The target is a DNA alkylation repair enzyme.

Target sequence: MEAPEILAALRTQANPVDVAGMARYGISTNGTLGVPVKALRELAKSIGRDHRLALDLWDSGIHEARILATIIDDPALVTKRQMDRWARDFDSWDVCDQACQNLFRYTPHAWEMAAKWSAARPEFVRRTGFALMAGLAVKSKSAPREYFESFLPLIAAASTDPRNMVKKSVAWARRTVTHRLAMSNS

Starting minibinder: MTEKERKLLEIKEELAKEVDEEGLFGQAFQKSAERKIRRIFGYTEEEAMDFYDEHAEEFFDVLFR

Modelled complex:
Amino acid sequence: MEAPEILAALRTQANPVDVAGMARYGISTNGTLGVPVKALRELAKSIGRDHRLALDLWDSGIHEARILATIIDDPALVTKRQMDRWARDFDSWDVCDQACQNLFRYTPHAWEMAAKWSAARPEFVRRTGFALMAGLAVKSKSAPREYFESFLPLIAAASTDPRNMVKKSVAWARRTVTHRLAMSNS
Amino acid sequence: MTEKERKLLEIKEELAKEVDEEGLFGQAFQKSAERKIRRIFGYTEEEAMDFYDEHAEEFFDVLFR
């Protein structure tokens, strides 16, 4: 399928009631259709992996198309430049977290970009650094302990950031990274 | 099994299904857990947030499985 066909399909599933509910949870309504994530995952099964289509869907600026892009992209083809560009585009916590969950943590760049983004100034970029640390903690069962230990000073350095999106991701990273390290000691 | 333990198990089973079906992660995972705590324990929003914070490691078992 091509991007215009997929975007048309998403628009047929648009739900203004669901958009209002998303706004209540602090999800951006700019470019938002109200399509539930479960429906996006079902659609992704029929698409499979398609890096070019993921880029085209992201460029639409549509909220649900961007979530779908993170599901169907190929982690092996994702570049650091693409990761930086997508992170700078985030205007909503749910797209940020979905990108880390579905895509970024599976890329060969995940560890480097988590550390880099943890020091970034833009609120959502910095959030993404810590959300990615959390994603790595959950996923990387065999990664060396010292990789997670290296995250602890980065988490501590951001503990004073007053911005809500960063505070929540820092807390998330602290809890998941320390949980992962505690599992290693038992 | 205590009533608290039964309710916790019910919440964890519902969360596990959502993780598998919707890819719950990060803030969405916590918000979903808090909604279930409110419904199943009959807690206020603030009580559910406190309960989640107190039992976070048990909820993380769902993610780390």
């Amino acid at each position: 399928m091509e991007a215009p066909e997929i975007l048309a399909a998403l628009r047929t599933q648009a739900n203004p009631v669901d958009v209002a509910g998303m706004a209540r949870y602090g999800i951006s309504t700019n470019g938002t259709l109200g399509v539930p994530v479960k429906a996006l995952r079902e659609l992704a099964k029929s698409i499979g992996r398609d890096h070019r289509l993921a880029l085209d869907l992201w460029d639409s600026g549509i909220h649900e198309a961007r979530i779908l892009a993170t599901i169907i992209d190929d982690p092996a083809l994702v570049t650091k430049r693409q990761m930086d560009r997508w992170a700078r585009d985030f205007d909503s916590w749910d797209v940020c977290d979905q990108a880390c969950q579905n895509l970024f943590r599976y890329t060969p760049h995940a560890w480097e970009m988590a550390a880099k983004w943890s020091a970034a100034r833009p609120e959502f970029v910095r959030r993404t650094g810590f959300a990615l640390m959390a994603g790595l903690a959950v996923k990387s069962k065999s990664a060396p302990r010292e990789y997670f230990e290296s995250f602890l000073p980065l988490i501590a350095a951001a503990s004073t950031d007053p911005r809500n999106m960063v505070k929540k991701s820092v807390a998330w990273a602290r809890r998941t990274v320390t949980h992962r390290l505690a599992m290693s000691n038992s | 099994m205590t009533e608290k333990e039964r309710k916790l198990l019910e919440i964890k089973e519902e969360l596990a299904k959502e993780v598998d079906e919707e890819g719950l992660f990060g803030q969405a995972f916590q918000k979903s857990a808090e909604r279930k705590i409110r419904r199943i324990f009959g807690y206020t929003e603030e009580e559910a947030m406190d309960f989640y914070d107190e039992h976070a490691e048990e909820f993380f078992d769902v993610l780390f499985r």

All structures and binding outcomes described here were predicted by computation, and none was measured.

The first mutant combined L24→M and D53→E in the binder, and predicted affinity decreased sharply. Loop residue 24 only grazed the target's Q101 in either form, and E53, in helix 3, kept the salt bridge to the target's R175. The binder's F25 even gained a backbone hydrogen bond to Q101. These contacts did not explain the loss, and the starting design remained the current lead.

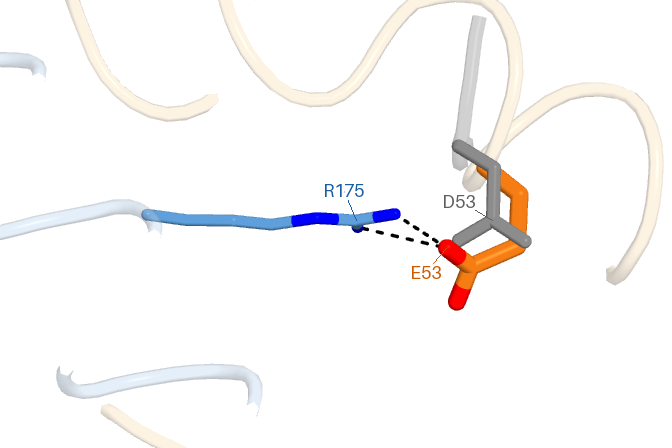
D53→E beside the target's R175, with the old side chain in gray, the new one in orange and target residues in blue. In every panel, a dashed line is a polar contact in that particular model; some don't hold up in repeat predictions, and the text doesn't count them.

With R35→Y and E57→R, predicted binding was greatly reduced. In helix 2, R35 had brushed the target's Y25, whereas the tyrosine found no lasting partner. In helix 3, E57 had packed against the target's H179, which the arginine hardly reached. The binder's Q27 also lost its backbone hydrogen bond to the target's D97. A positive charge may be unwelcome near the target's R175 and R180, though the edits were not tested separately.

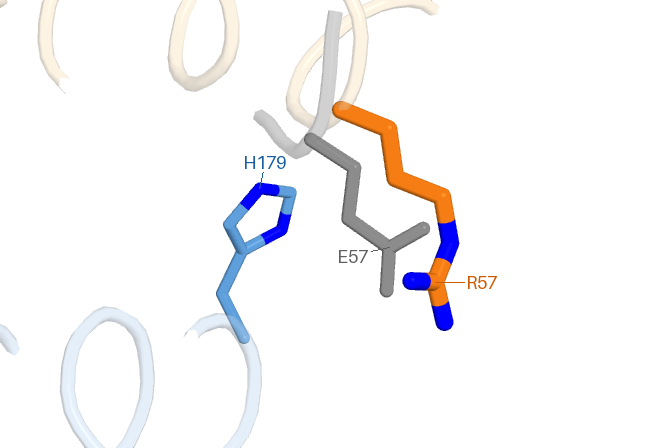
E57→R with the target's H179.

The pair D53→S and E57→K was predicted to destabilize the complex severely. No reliable binding arrangement emerged, so the new contacts could not be read. The edits removed the acid that paired with the target's R175 and reversed the charge beside its H179, plausibly making helix 3 a poorer match for this basic patch.

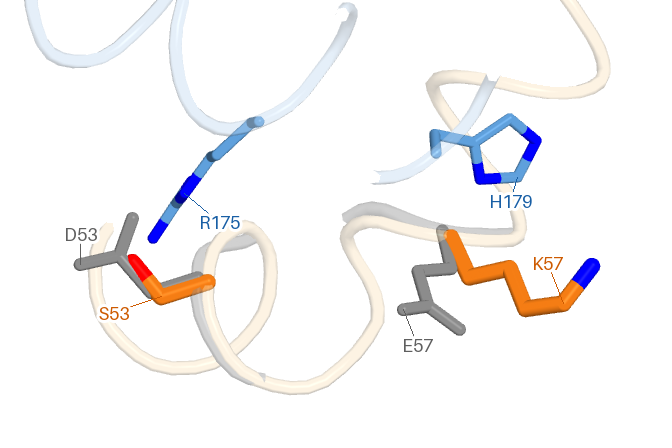
D53→S and E57→K near the target's R175 and H179, with the mutant overlaid on the earlier design's pose.

D53→S together with A56→V caused a large decrease in predicted affinity. Both original helix 3 residues had engaged the target's R175, D53 by a salt bridge and A56 by packing. The binder now sat differently, with the backbone of S53 hydrogen-bonded to the target's K141 and V56 against its V138. Disturbing the hold on R175 may have allowed the shift.

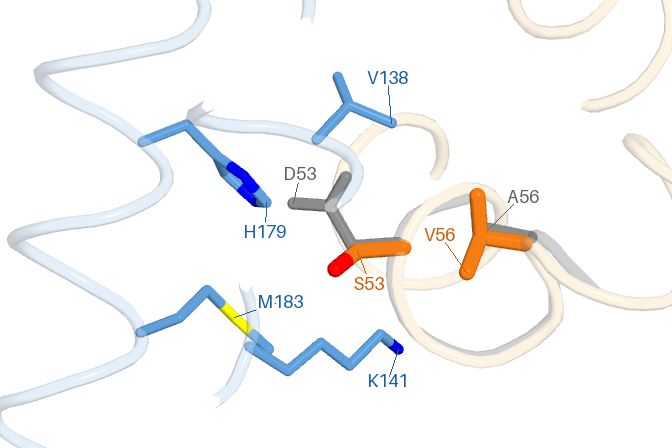
D53→S and A56→V with the target's V138, K141, H179 and M183, the old binder overlaid on the new pose.

Predicted binding was also much reduced by Q27→I and E57→I. Q27, in helix 2, had packed on the target's W93 and hydrogen-bonded to its R127 and, through the backbone, its D97. E57 had rested on H179. The mutant could not be placed with confidence. An isoleucine side chain cannot form hydrogen bonds, which offers one possible reason.

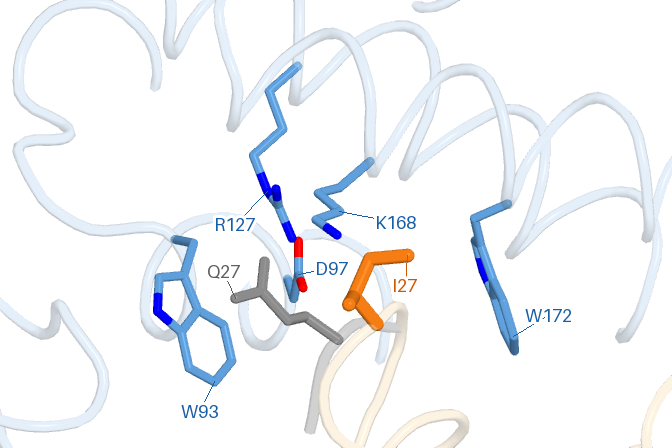
Q27→I among the target's W93, D97, R127, K168 and W172.

The next mutant carried F25→W and Y52→E, and its predicted affinity fell steeply. The binder's loop residue F25 had nestled against the target's D97, Q101, A134 and G135, while Y52, in helix 3, only skimmed W172 and R175. The modelled placement was too uncertain to interpret. Tryptophan may be too bulky for the site of F25, but the added charge at 52 could also have mattered.

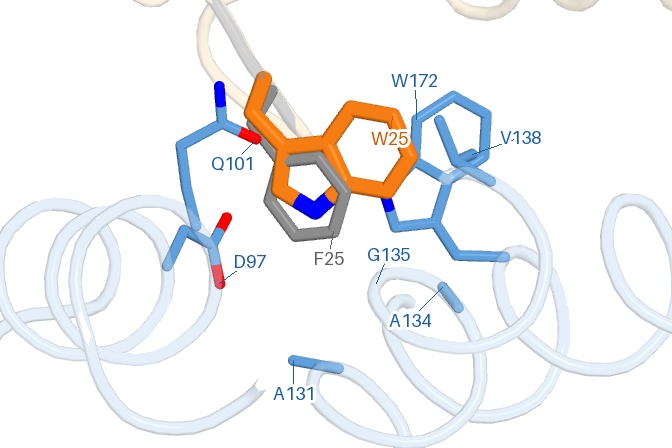
F25→W with the target's D97, Q101, A131, A134, G135, V138 and W172, the mutant overlaid on the earlier design's pose.

Q27→M with D53→T was predicted to destabilize the complex. The binder adopted another pose: M27 lay on the target's W172 instead of engaging W93, D97 and R127, and T53 lay on its M183 instead of pairing with R175. The original polar contacts may have helped fix the binder's orientation. The starting design was still the current lead.

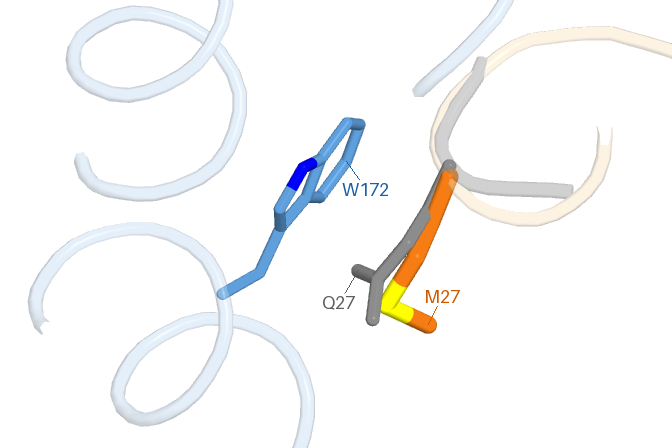
Q27→M with the target's W172, the old binder overlaid on the new pose.

With F60→I and D61→E, both in helix 3, predicted affinity increased. F60 had packed on the target's W172, R175, T176 and H179, and isoleucine kept these contacts except T176 in this model. Residue 61 stayed at the margin of H179. The smaller, branched side chain may fit more comfortably against the target's helix, but the contacts showed no clear gain, and neither edit can be credited alone. Both were carried forward in the current lead.

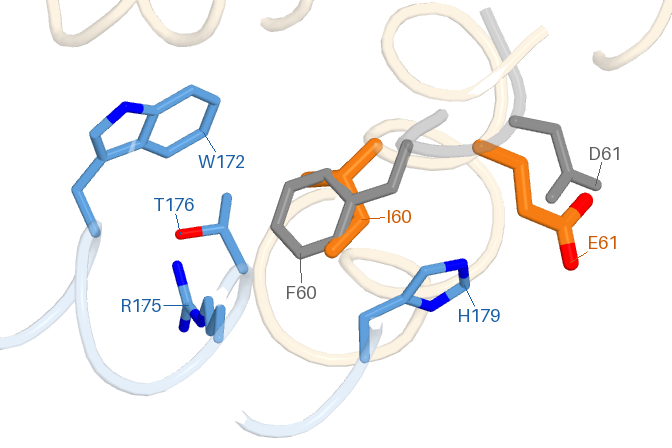
F60→I and D61→E with the target's W172, R175, T176 and H179.

F29→L and L63→F reduced predicted binding. F29, in helix 2, had packed on the target's W172, whereas leucine made no stable contact. L63, in helix 3, had spanned the target's V138 and W172, but phenylalanine met only V138. A salt bridge from the binder's E21 to the target's K38 also disappeared. Both edits preserved hydrophobicity yet lost W172, suggesting that shape mattered around this tryptophan.

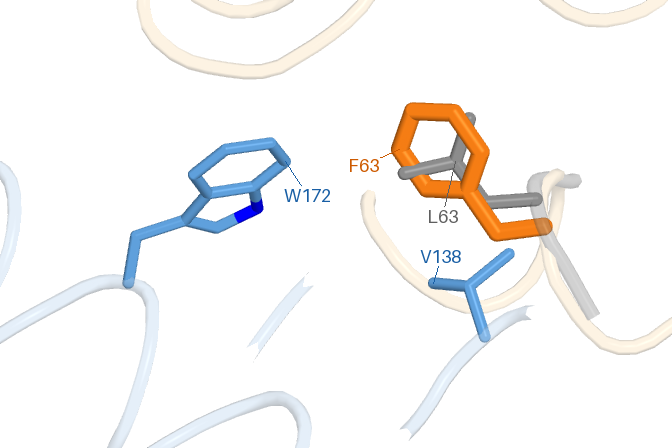
L63→F with the target's V138 and W172.

The combination of L24→Y and A56→V was predicted to be strongly destabilizing. Residue 24 still hardly met the target's Q101, and valine packed on its R175 as alanine had. Elsewhere, the binder lost the Q27 backbone bond to D97 and the D53 salt bridge to R175. Both mutants containing V56 lacked that bridge and fared badly, hinting at limited room, although the earlier one had also replaced D53 itself.

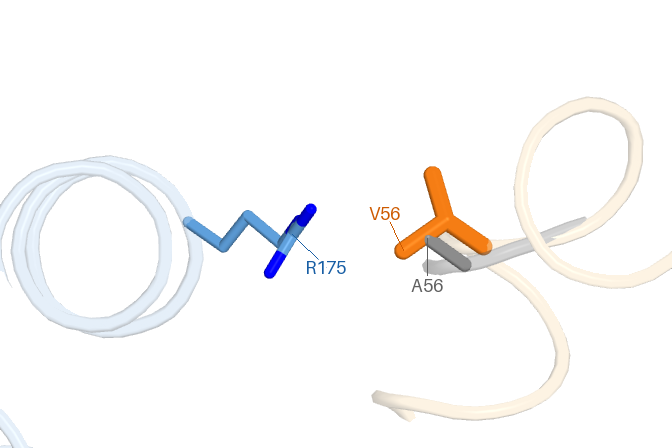
A56→V beside the target's R175.

The single edit F64→L decreased predicted affinity. Near the end of helix 3, F64 had covered the target's A137, V138, T176, H179, R180 and M183. Leucine no longer reached A137 or M183. The binder's L63 also lost the target's V138 and its E21 lost K38, although E61 settled against H179. The broad aromatic ring probably filled this largely nonpolar pocket more completely.

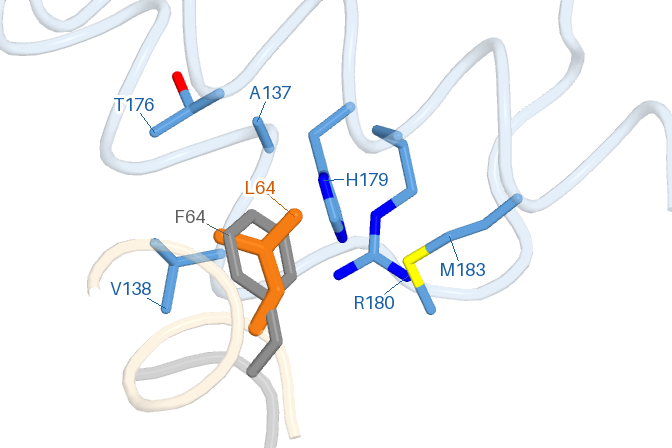
F64→L among the target's A137, V138, T176, H179, R180 and M183.

R38→M, in the binder's helix 2, left predicted binding essentially unchanged. Neither side chain held a contact with the target. The salt bridge between the binder's E21 and the target's K38 vanished at no evident cost, suggesting that it contributed little. The edit was not kept.

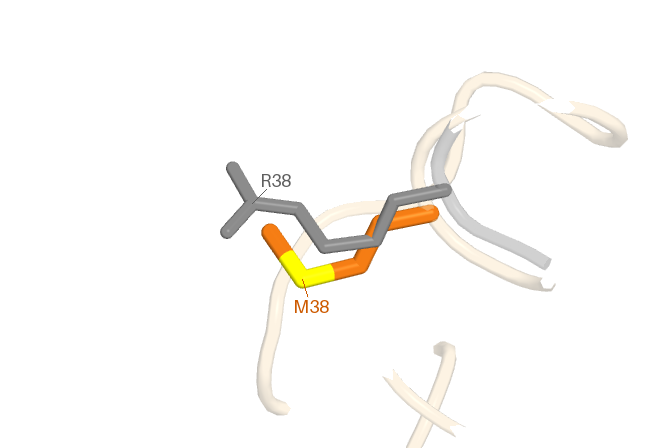
R38→M, with no target residue near enough to be drawn.

Q30→D, also in helix 2, was predicted to stabilize the complex. Glutamine had only grazed the target's R175. Aspartate formed a salt bridge with it, and both packed against and hydrogen-bonded to the target's W172. The binder's G26 gained a backbone hydrogen bond to W172 as well, while the E21 bridge was lost. A short carboxylate seemed well suited to a spot offering both a positive charge and an indole NH donor. D30 joined I60 and E61 in the current lead.

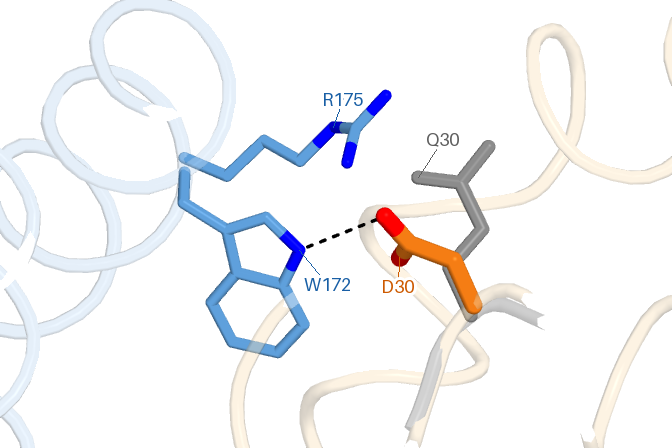
Q30→D with the target's W172 and R175.

When F64→L was made on this background, predicted binding was again reduced. Of the target's pocket, leucine retained only V138 and H179. The binder's D30 lost its bridge to R175, and its I60 lost W172. New contacts from the binder's E61 to H179 and from its R65 backbone to K141 evidently did not compensate. The repeated result strengthened the case for phenylalanine.

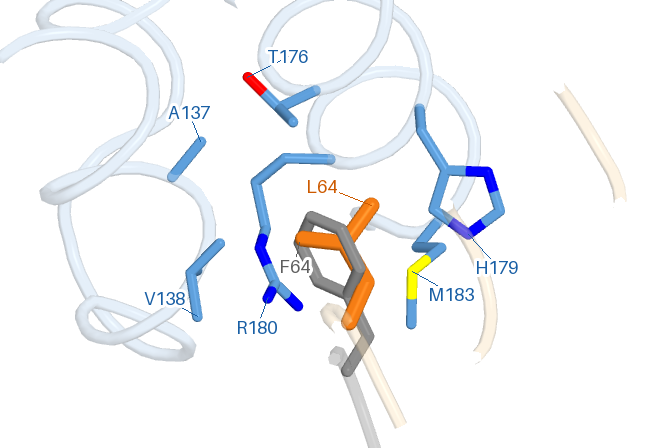
F64→L with the target's A137, V138, T176, H179, R180 and M183.

Predicted affinity decreased with F25→M and Q27→D. Methionine kept the target's Q101, A134 and G135 but exchanged D97 for W172. D27 packed on the target's W93 and K168 and formed a salt bridge with R127, yet it lost the backbone bond to D97 and put a negative charge near that acid. The binder's G23 lost its backbone bond to Q101, while the E21 bridge returned. Repulsion may have offset the new charge pairing, though losing the ring at 25 could also account for the result.

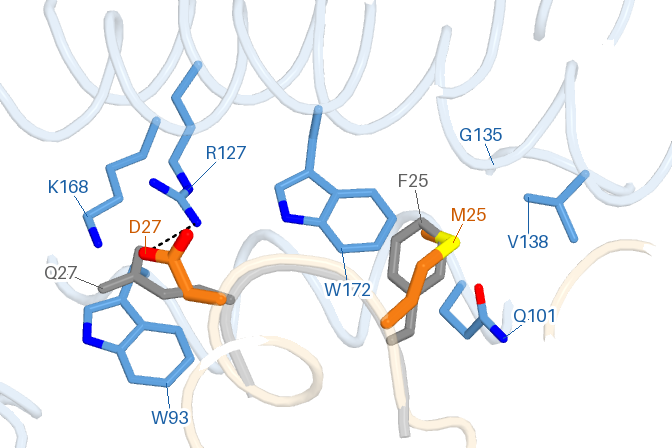
F25→M and Q27→D with the target's W93, Q101, R127, G135, V138, K168 and W172.

Repeating R38→M in the binder, now with D30 present, made no appreciable difference to predicted affinity. The position again had no steady partner on the target, and arginine was retained.

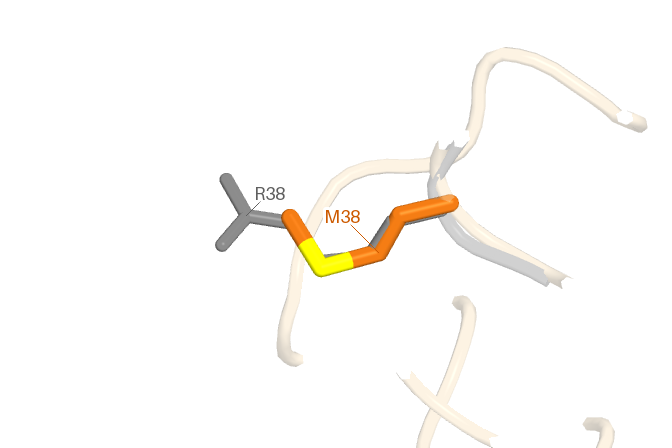
R38→M, shown without target residues because none lies close enough.

The edit D30→N was predicted to destabilize the complex. Asparagine still packed on the target's W172 but lost the hydrogen bond to it and the salt bridge to R175. The binder's bonds from G26 to W172 and from Q27 to R127 also went, although F25 gained packing on W172. Asparagine is nearly the size of aspartate but neutral, like the original glutamine, so the charge was probably what mattered.

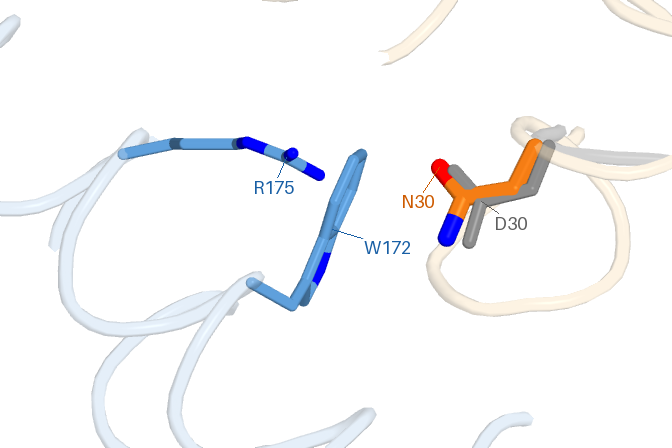
D30→N with the target's W172 and R175.

The best design overall carried Q30→D, F60→I and D61→E. Its predicted binding was greatly improved over the start, and its interface was modelled with confidence.

Final sequence: MTEKERKLLEIKEELAKEVDEEGLFGQAFDKSAERKIRRIFGYTEEEAMDFYDEHAEEFIEVLFR

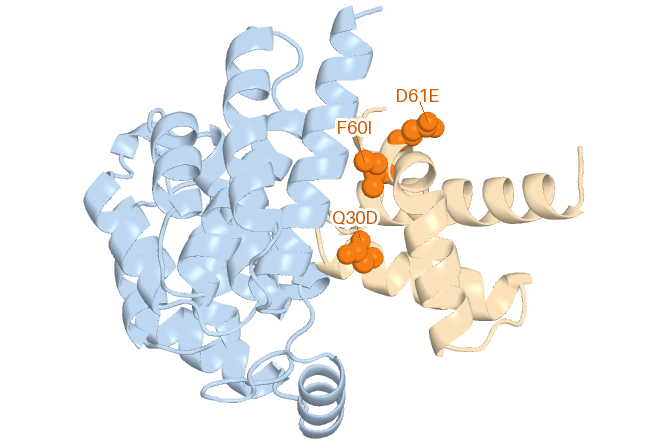
The whole final complex, with the target in pale blue, the binder in pale orange and side chains that differ from the start as orange spheres.

For this target, the predictions favored a binder that surrounded W172 and R175 with fitted hydrophobic side chains and a well-placed acid. Single edits gave the firmest lessons: aspartate at binder position 30, engaging both residues, and phenylalanine at 64, filling the pocket lined by the target's A137, V138, T176, H179, R180 and M183.

Paired edits suggested, less certainly, keeping the binder's F29 and L63 against W172, isoleucine at 60 along with E61, and a small alanine at 56 against R175. They also favored the binder's F25 over the target's A134 and G135, and a neutral, polar Q27 beside its W93, D97 and R127. The binder's A28 and K31 added packing on W93 but were never varied.

The predictions argued against a neutral amide at 30 or leucine at 64. More tentatively, they disfavored positive charge at 57, hydrophobic or acidic replacements at 27, and changes at 53, even though the D53 salt bridge was absent from the final model. Binder position 38 and the intermittent E21 salt bridge appeared to matter little.